Engineer: The binder covers a mostly helical surface of a MafI family immunity protein from Burkholderia, where aromatic rings lie beside a leucine and acidic side chains.

The target sequence: MEDLERLRVLGEGFDGRLSENEIKFALGYIDFNEAPLALDALCNYICEHDVGVSMDEYGEIILLNGNFGYPLGRKIISYLKNLISSDQ

The starting minibinder, 91 residues long: MTRTFTVTLDDGTEVEVEVPDGENAEFTDTYVDSDGDTIELRIILPGVRGKSDARLAREVRANILRLRAKQPYTDDVLAAPDGITIEVTVR

In silico complex, binder last:
């Protein structure tokens, strides 16, 4: 329950950097008991659009990745790390 | 050398998934509407390179459930972002 709320807050925080439809599509997986797929979809959108992330957002992604059984692959994790903005 | 596999849904229905180019998974869901018409949905799920059959089966199942929850189709399903493509045929 707490992790699902964290995932929703994380995804909704990308409003303005990702489209509303992308956020709704990714987070919609939560409603079908597929929170790991929701995290994966969200992160793939982030990487596909080269969206900048904060260090706090990256840390949250890594924590949720572990809590959801590591749905994110090594390639996505490395890509996300390169999207961290040092000024955020 | 099209990769194919079958996903079994909770109700016992089997869905054949094809990955013809290694980048997209293609599968079909059908239903009969209240007027008795057969509605066929051809779903194309991109971004499948490197994913196992087991992982793709979870994605296929989740997306079939999502689409069934939105029947009859709404603007949200038809305006979905680059996550999936849906082709609707009435038979």

How do they meet?

Analyst: The binder's first helix runs across target F25, Y29, F32, E34, L37 and D40, while a binder loop lies against target N21, E22, F25 and Y45. All structures and effects on binding here are computed, so they are plausible estimates rather than measurements.

Engineer: Each round compares a variant with the running best, initially the starting design. Is binding enhanced by the binder substitution A79S?

Analyst: No, it is predicted to be diminished. A79, in the binder's second helix, has no steady target contact, yet with serine the binder cannot be placed confidently. Serine may favor the helix less, but the contacts offer no explanation.

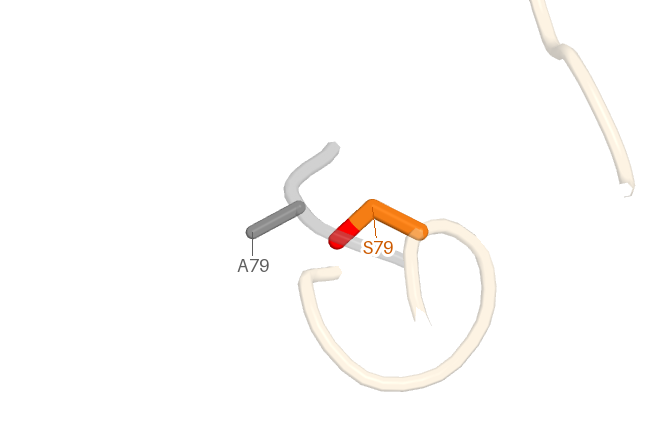
A79S, with the old side chain gray and the new one orange; target residues, otherwise blue, are too distant to appear. The close-ups each come from a single predicted structure, whose polar contacts are dashed; the description keeps to bonds found in a majority of the models.

Engineer: Briefly: L65E and binding?

Analyst: Greatly impairs it, in the prediction. L65 in the first helix rests against target F32, and the glutamate variant has no reliable pose. A carboxylate is presumably a poor replacement for hydrocarbon beside that ring.

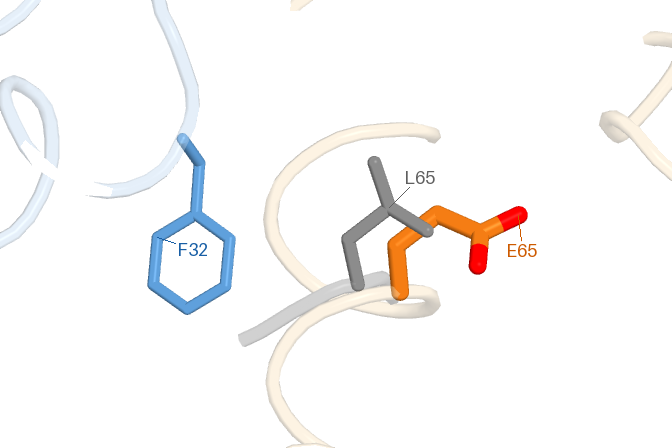
L65E beside target F32.

Engineer: Evaluate the effect of E59L on affinity.

Analyst: Predicted affinity decreases sharply. E59, also in the first helix, touches target L37. Leucine might seem a natural partner for another leucine, but the binder's placement becomes uncertain. That contact alone does not explain the preference for glutamate.

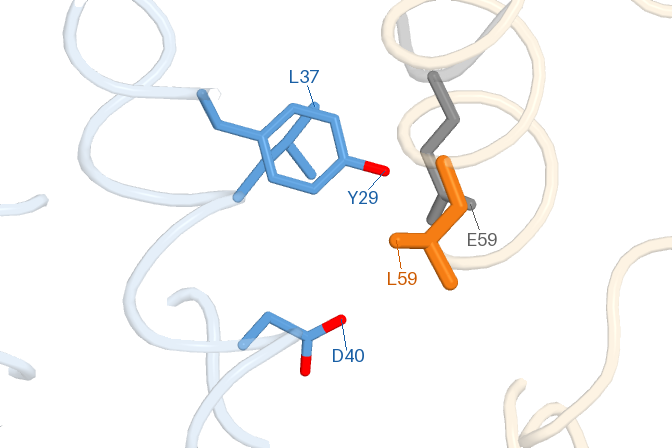
E59L with target Y29, L37 and D40.

Engineer: What would you expect D76W to do to binding strength?

Analyst: Probably nothing. Neither side chain at this second-helix position steadily touches the target. Elsewhere, binder K51 gains a salt bridge to target D40, while binder P81 loses contact with target N21 and E22. The starting design remains the running best.

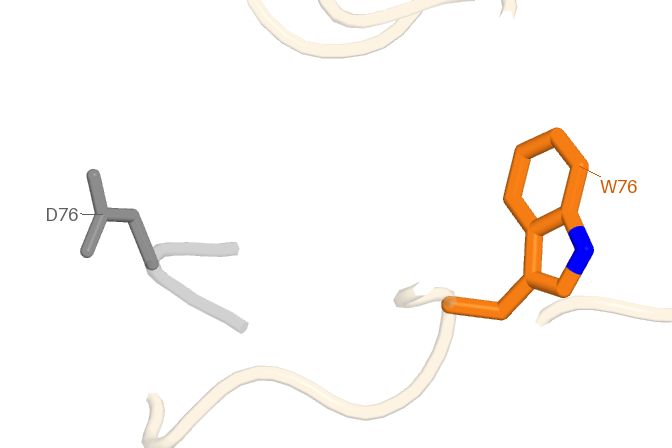
D76W, with no target residue near enough to draw.

Engineer: Is binding enhanced by P81F?

Analyst: Yes, it is predicted to be enhanced. The loop proline touches target N21, E22, F25 and Y45, whereas phenylalanine meets only F25, perhaps gaining from a better fit between aromatic rings. Binder R61 also gains a salt bridge to target E34 and binder R66 reaches target G28, while binder I84 leaves F25. P81F is carried forward.

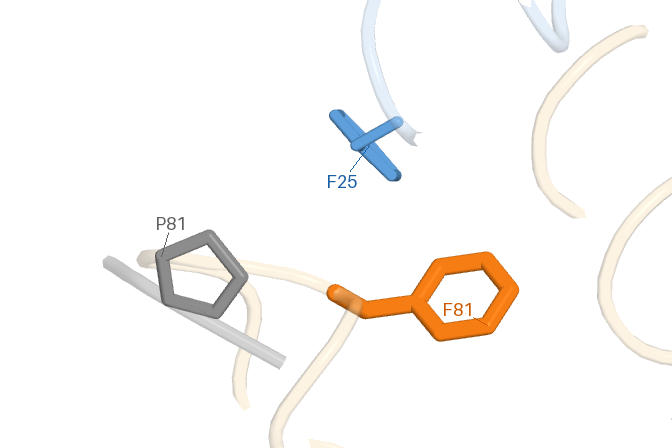
P81F beside target F25.

Engineer: Briefly: R58F and binding?

Analyst: Severely impairs it, as modelled. R58 in the first helix lies against target E34 and forms a salt bridge with it. Phenylalanine cannot pair with that charge, which may be why no dependable arrangement emerges.

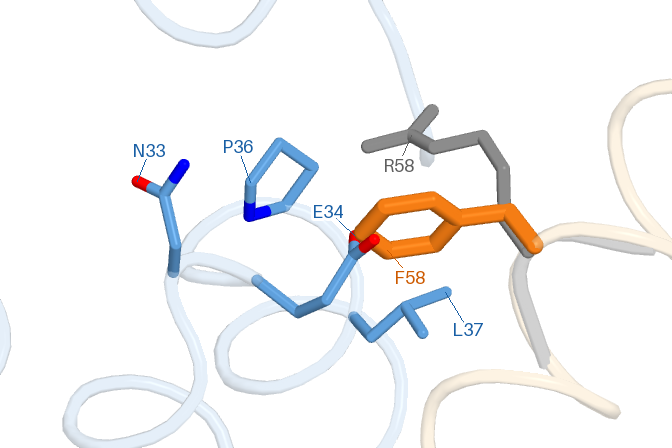
R58F with target N33, E34, P36 and L37.

Engineer: Evaluate the effect of N63F on affinity.

Analyst: Computed affinity decreases greatly. N63 in the first helix hydrogen-bonds to target Y29, and with phenylalanine the docking is uncertain. The ring lacks asparagine's hydrogen-bonding groups and may also be too bulky.

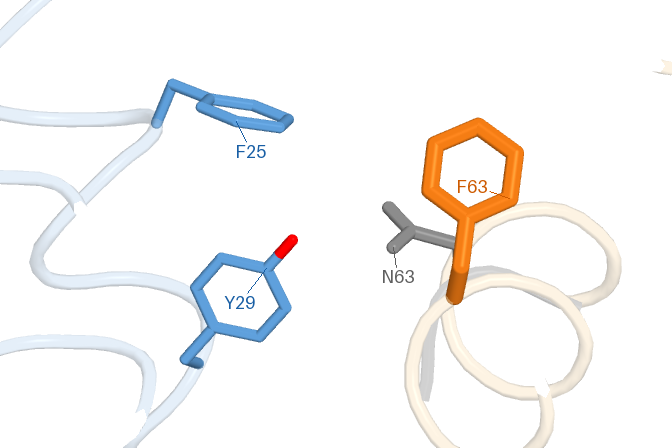
N63F with target F25 and Y29.

Engineer: What would you expect from N63E?

Analyst: Much weaker predicted binding, again without a trustworthy pose. Glutamate is polar, but it is longer than asparagine, charged and unable to donate a hydrogen bond. Together, these substitutions suggest that target Y29 suits a compact, neutral polar partner here.

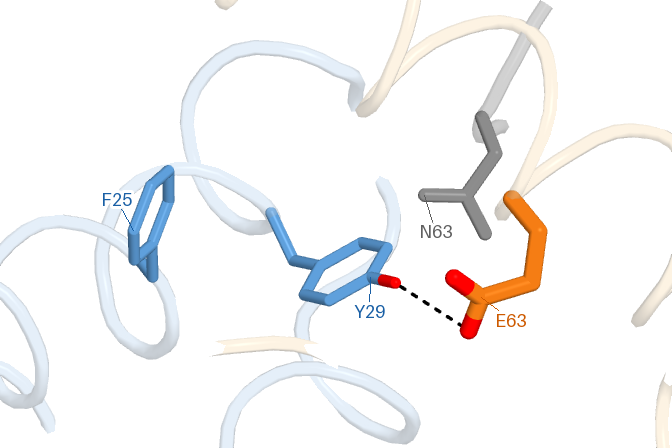
N63E with target F25 and Y29.

Engineer: Is binding enhanced by R55Y?

Analyst: No, modelled binding is diminished. In the running best, first-helix R55 touches target L37, forms a salt bridge with D40 and hydrogen-bonds to the backbone of target P71. Tyrosine keeps the L37 contact and hydrogen-bonds to D40, but the pose shifts and binder R61 loses its bridge to target E34. A neutral hydrogen bond seems an incomplete replacement for a charge pair.

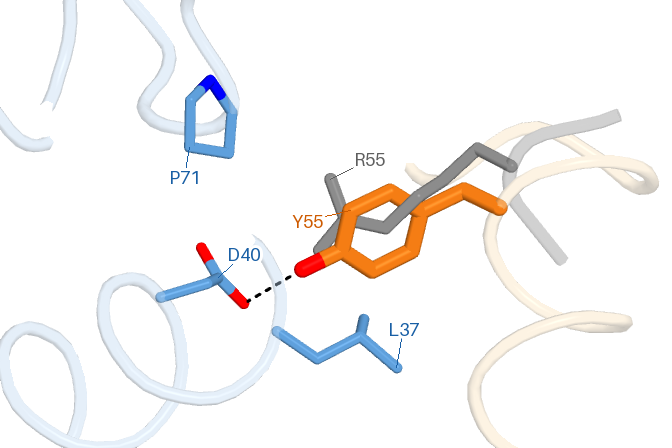
R55Y with target L37, D40 and P71.

Engineer: Briefly: R66D and binding?

Analyst: It is predicted to impair it badly. From the first helix, R66 lies against target F25, G28, Y29 and F32 and hydrogen-bonds to the F25 backbone. With aspartate, placement is unreliable, plausibly because a short acid can neither span those rings nor donate that bond.

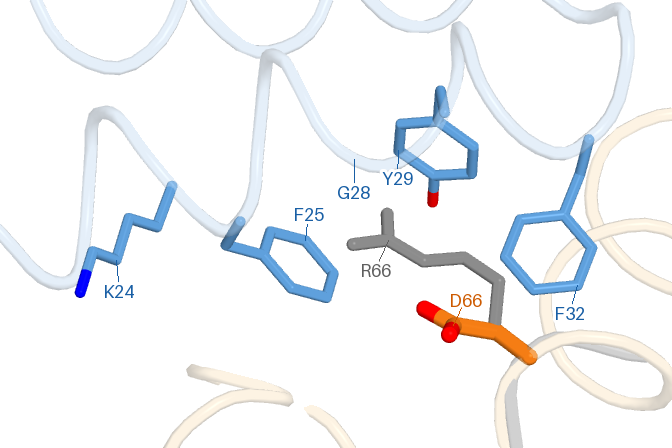
R66D with target K24, F25, G28, Y29 and F32.

Engineer: Evaluate the effect of A69L on affinity.

Analyst: Expected affinity decreases steeply. A69 in the first helix sits against target F32, and the leucine variant finds no convincing fit. Both are nonpolar, so the likely problem is too little room for more than a methyl group.

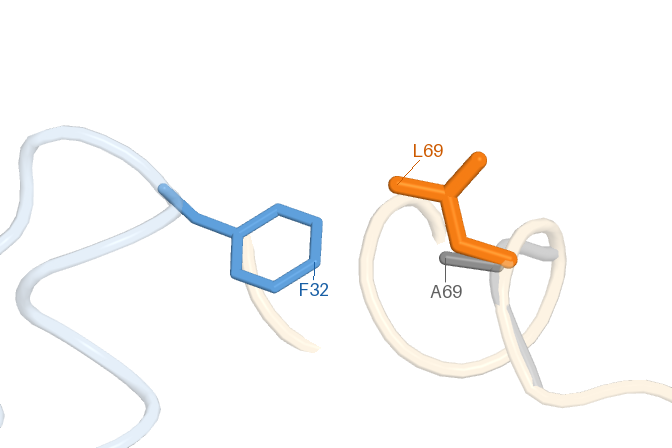
A69L beside target F32.

Engineer: What would you expect D82S to do to binding, if anything?

Analyst: I would expect it to strengthen binding greatly. D82 in the binder loop touches target Y45 but sits near the like charge of target E48. Serine touches target N21 and hydrogen-bonds to Y45. The binder's G83 backbone also bonds to Y45, and binder I84 returns to target F25, though binder R61 loses its bridge to target E34. Removing the repulsion probably lets the loop settle. D82S joins P81F in the running best.

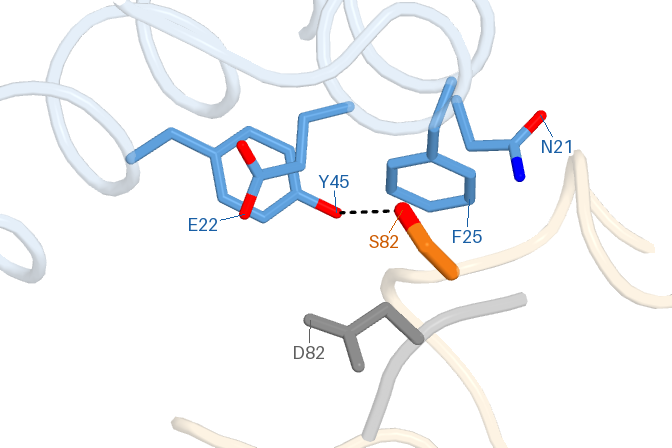
D82S with target N21, E22, F25 and Y45.

Engineer: Is binding enhanced by R66I?

Analyst: No, it is predicted to be greatly diminished, with the pose in doubt. Isoleucine offers hydrocarbon to the target's rings, but like aspartate it lacks arginine's reach and cannot bond through its side chain to the target F25 backbone. Hydrophobicity alone appears insufficient.

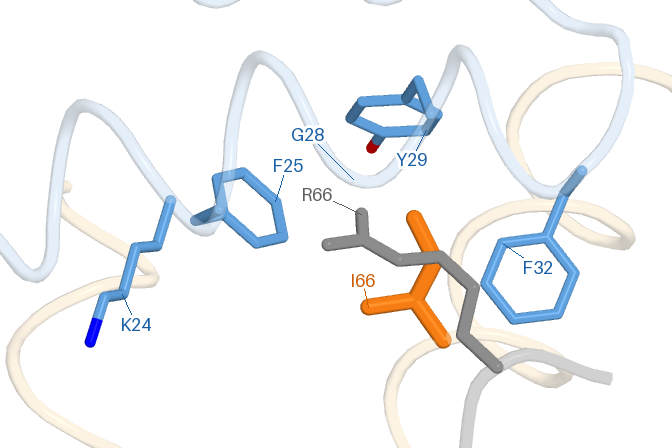
R66I with target K24, F25, G28, Y29 and F32.

Engineer: Briefly: R55M and binding?

Analyst: Strongly impairs it, as computed. Methionine keeps arginine's contact with target L37 and also touches D40 and P71, but the salt bridge to D40 is gone. Tyrosine and methionine both preserve packing and both fall short, which points to the positive charge.

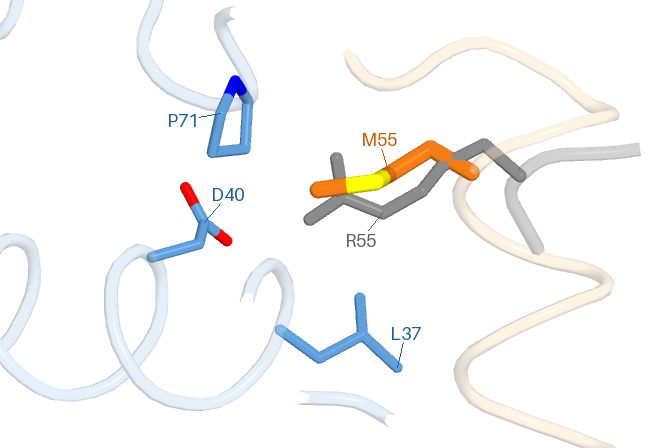
R55M with target L37, D40 and P71.

Engineer: Evaluate the effect of A62F on affinity.

Analyst: Predicted affinity decreases greatly. A62 in the first helix lies against target Y29, and phenylalanine leaves the complex poorly defined. A large ring probably crowds a place where the helix approaches the target closely.

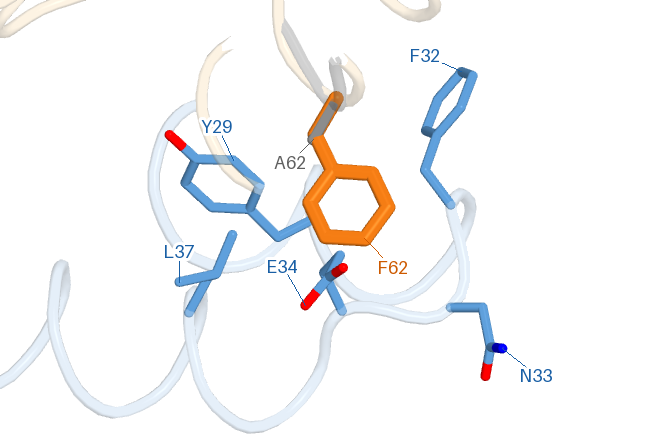
A62F with target Y29, F32, N33, E34 and L37.

Engineer: What would you expect R58K to do to binding strength?

Analyst: The expectation is much weaker binding. Arginine forms a salt bridge with target E34, and although lysine keeps the charge, it yields no clear pose. Taken with phenylalanine, this suggests that arginine's reach or its flat, hydrogen-bonding guanidinium group matters beyond charge alone.

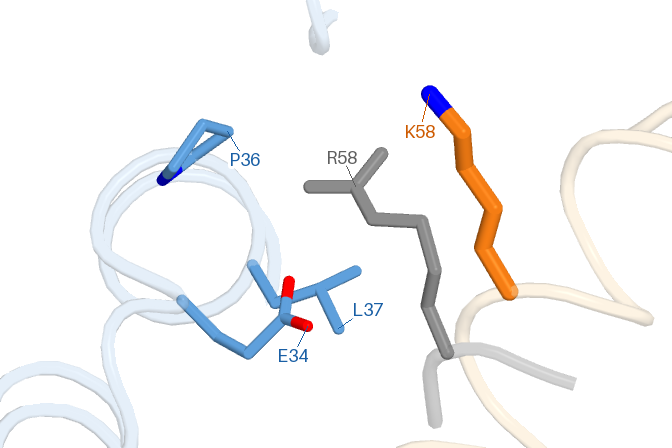
R58K with target E34, P36 and L37.

Engineer: Is binding enhanced by R58Y?

Analyst: No, modelled binding is heavily diminished, and the binder's position is uncertain. Tyrosine's hydroxyl could in principle hydrogen-bond to target E34, but cannot recreate the salt bridge. All three replacements fit a need for both arginine's charge and its shape.

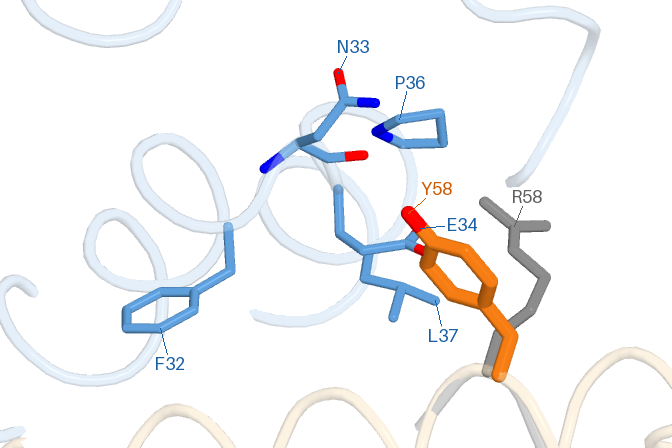
R58Y with target F32, N33, E34, P36 and L37.

Engineer: Briefly: V88A and binding?

Analyst: Impairs it, in the prediction. Neither valine nor alanine at this site in the binder's fifth strand has a lasting target contact, so the interface gives no explanation. Valine suits strands better and may help support the fold.

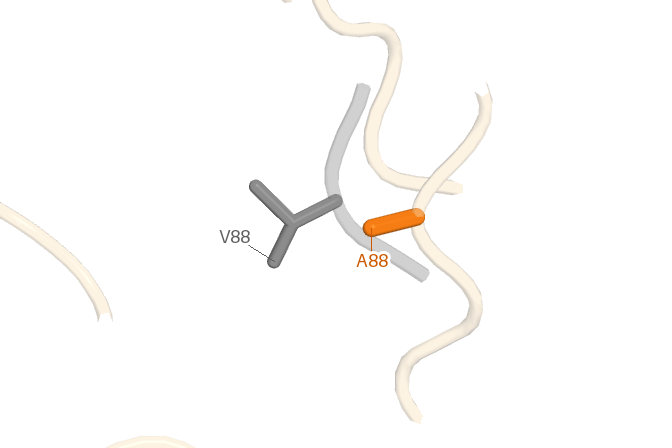
V88A, with no target residue near enough to draw.

Engineer: Which design ranks highest overall?

Analyst: P81F+D82S, which has a confidently modelled interface and far better predicted binding than the start.

Its sequence: MTRTFTVTLDDGTEVEVEVPDGENAEFTDTYVDSDGDTIELRIILPGVRGKSDARLAREVRANILRLRAKQPYTDDVLAAFSGITIEVTVR

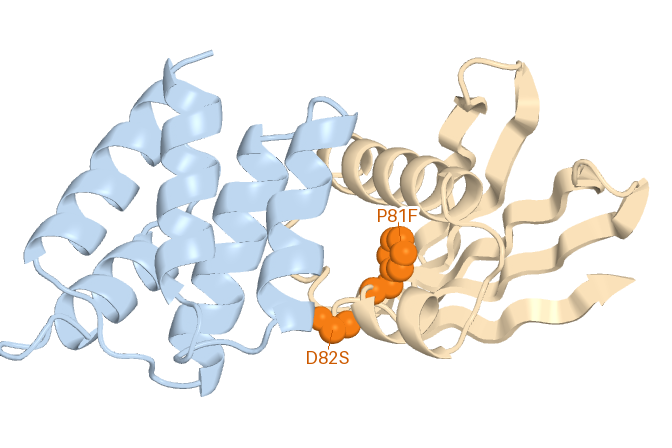
The whole final complex, with the target pale blue, the binder pale orange and the P81F+D82S side chains as orange spheres.

Engineer: What does this target want from a binder?

Analyst: The predictions favor a closely fitted helix. Binder R55 and R58 pair with target D40 and E34 respectively, and binder R66 spans the aromatic patch while bonding to the target F25 backbone. Binder E59 meets target L37, the neutral amide of binder N63 bonds to target Y29, and nonpolar binder L65 covers target F32. Small side chains suit binder positions 62 and 69.

In the binder loop, they favor an aromatic ring at 81 against target F25 and a small, neutral hydrogen-bonding residue at 82 beside target Y45, supported by binder G83 and I84. Away from the interface, they favor keeping binder A79 and V88. They disfavor replacing those three arginines, E59 or N63, adding bulk at 62 or 69, and placing an acid at 65 or 82.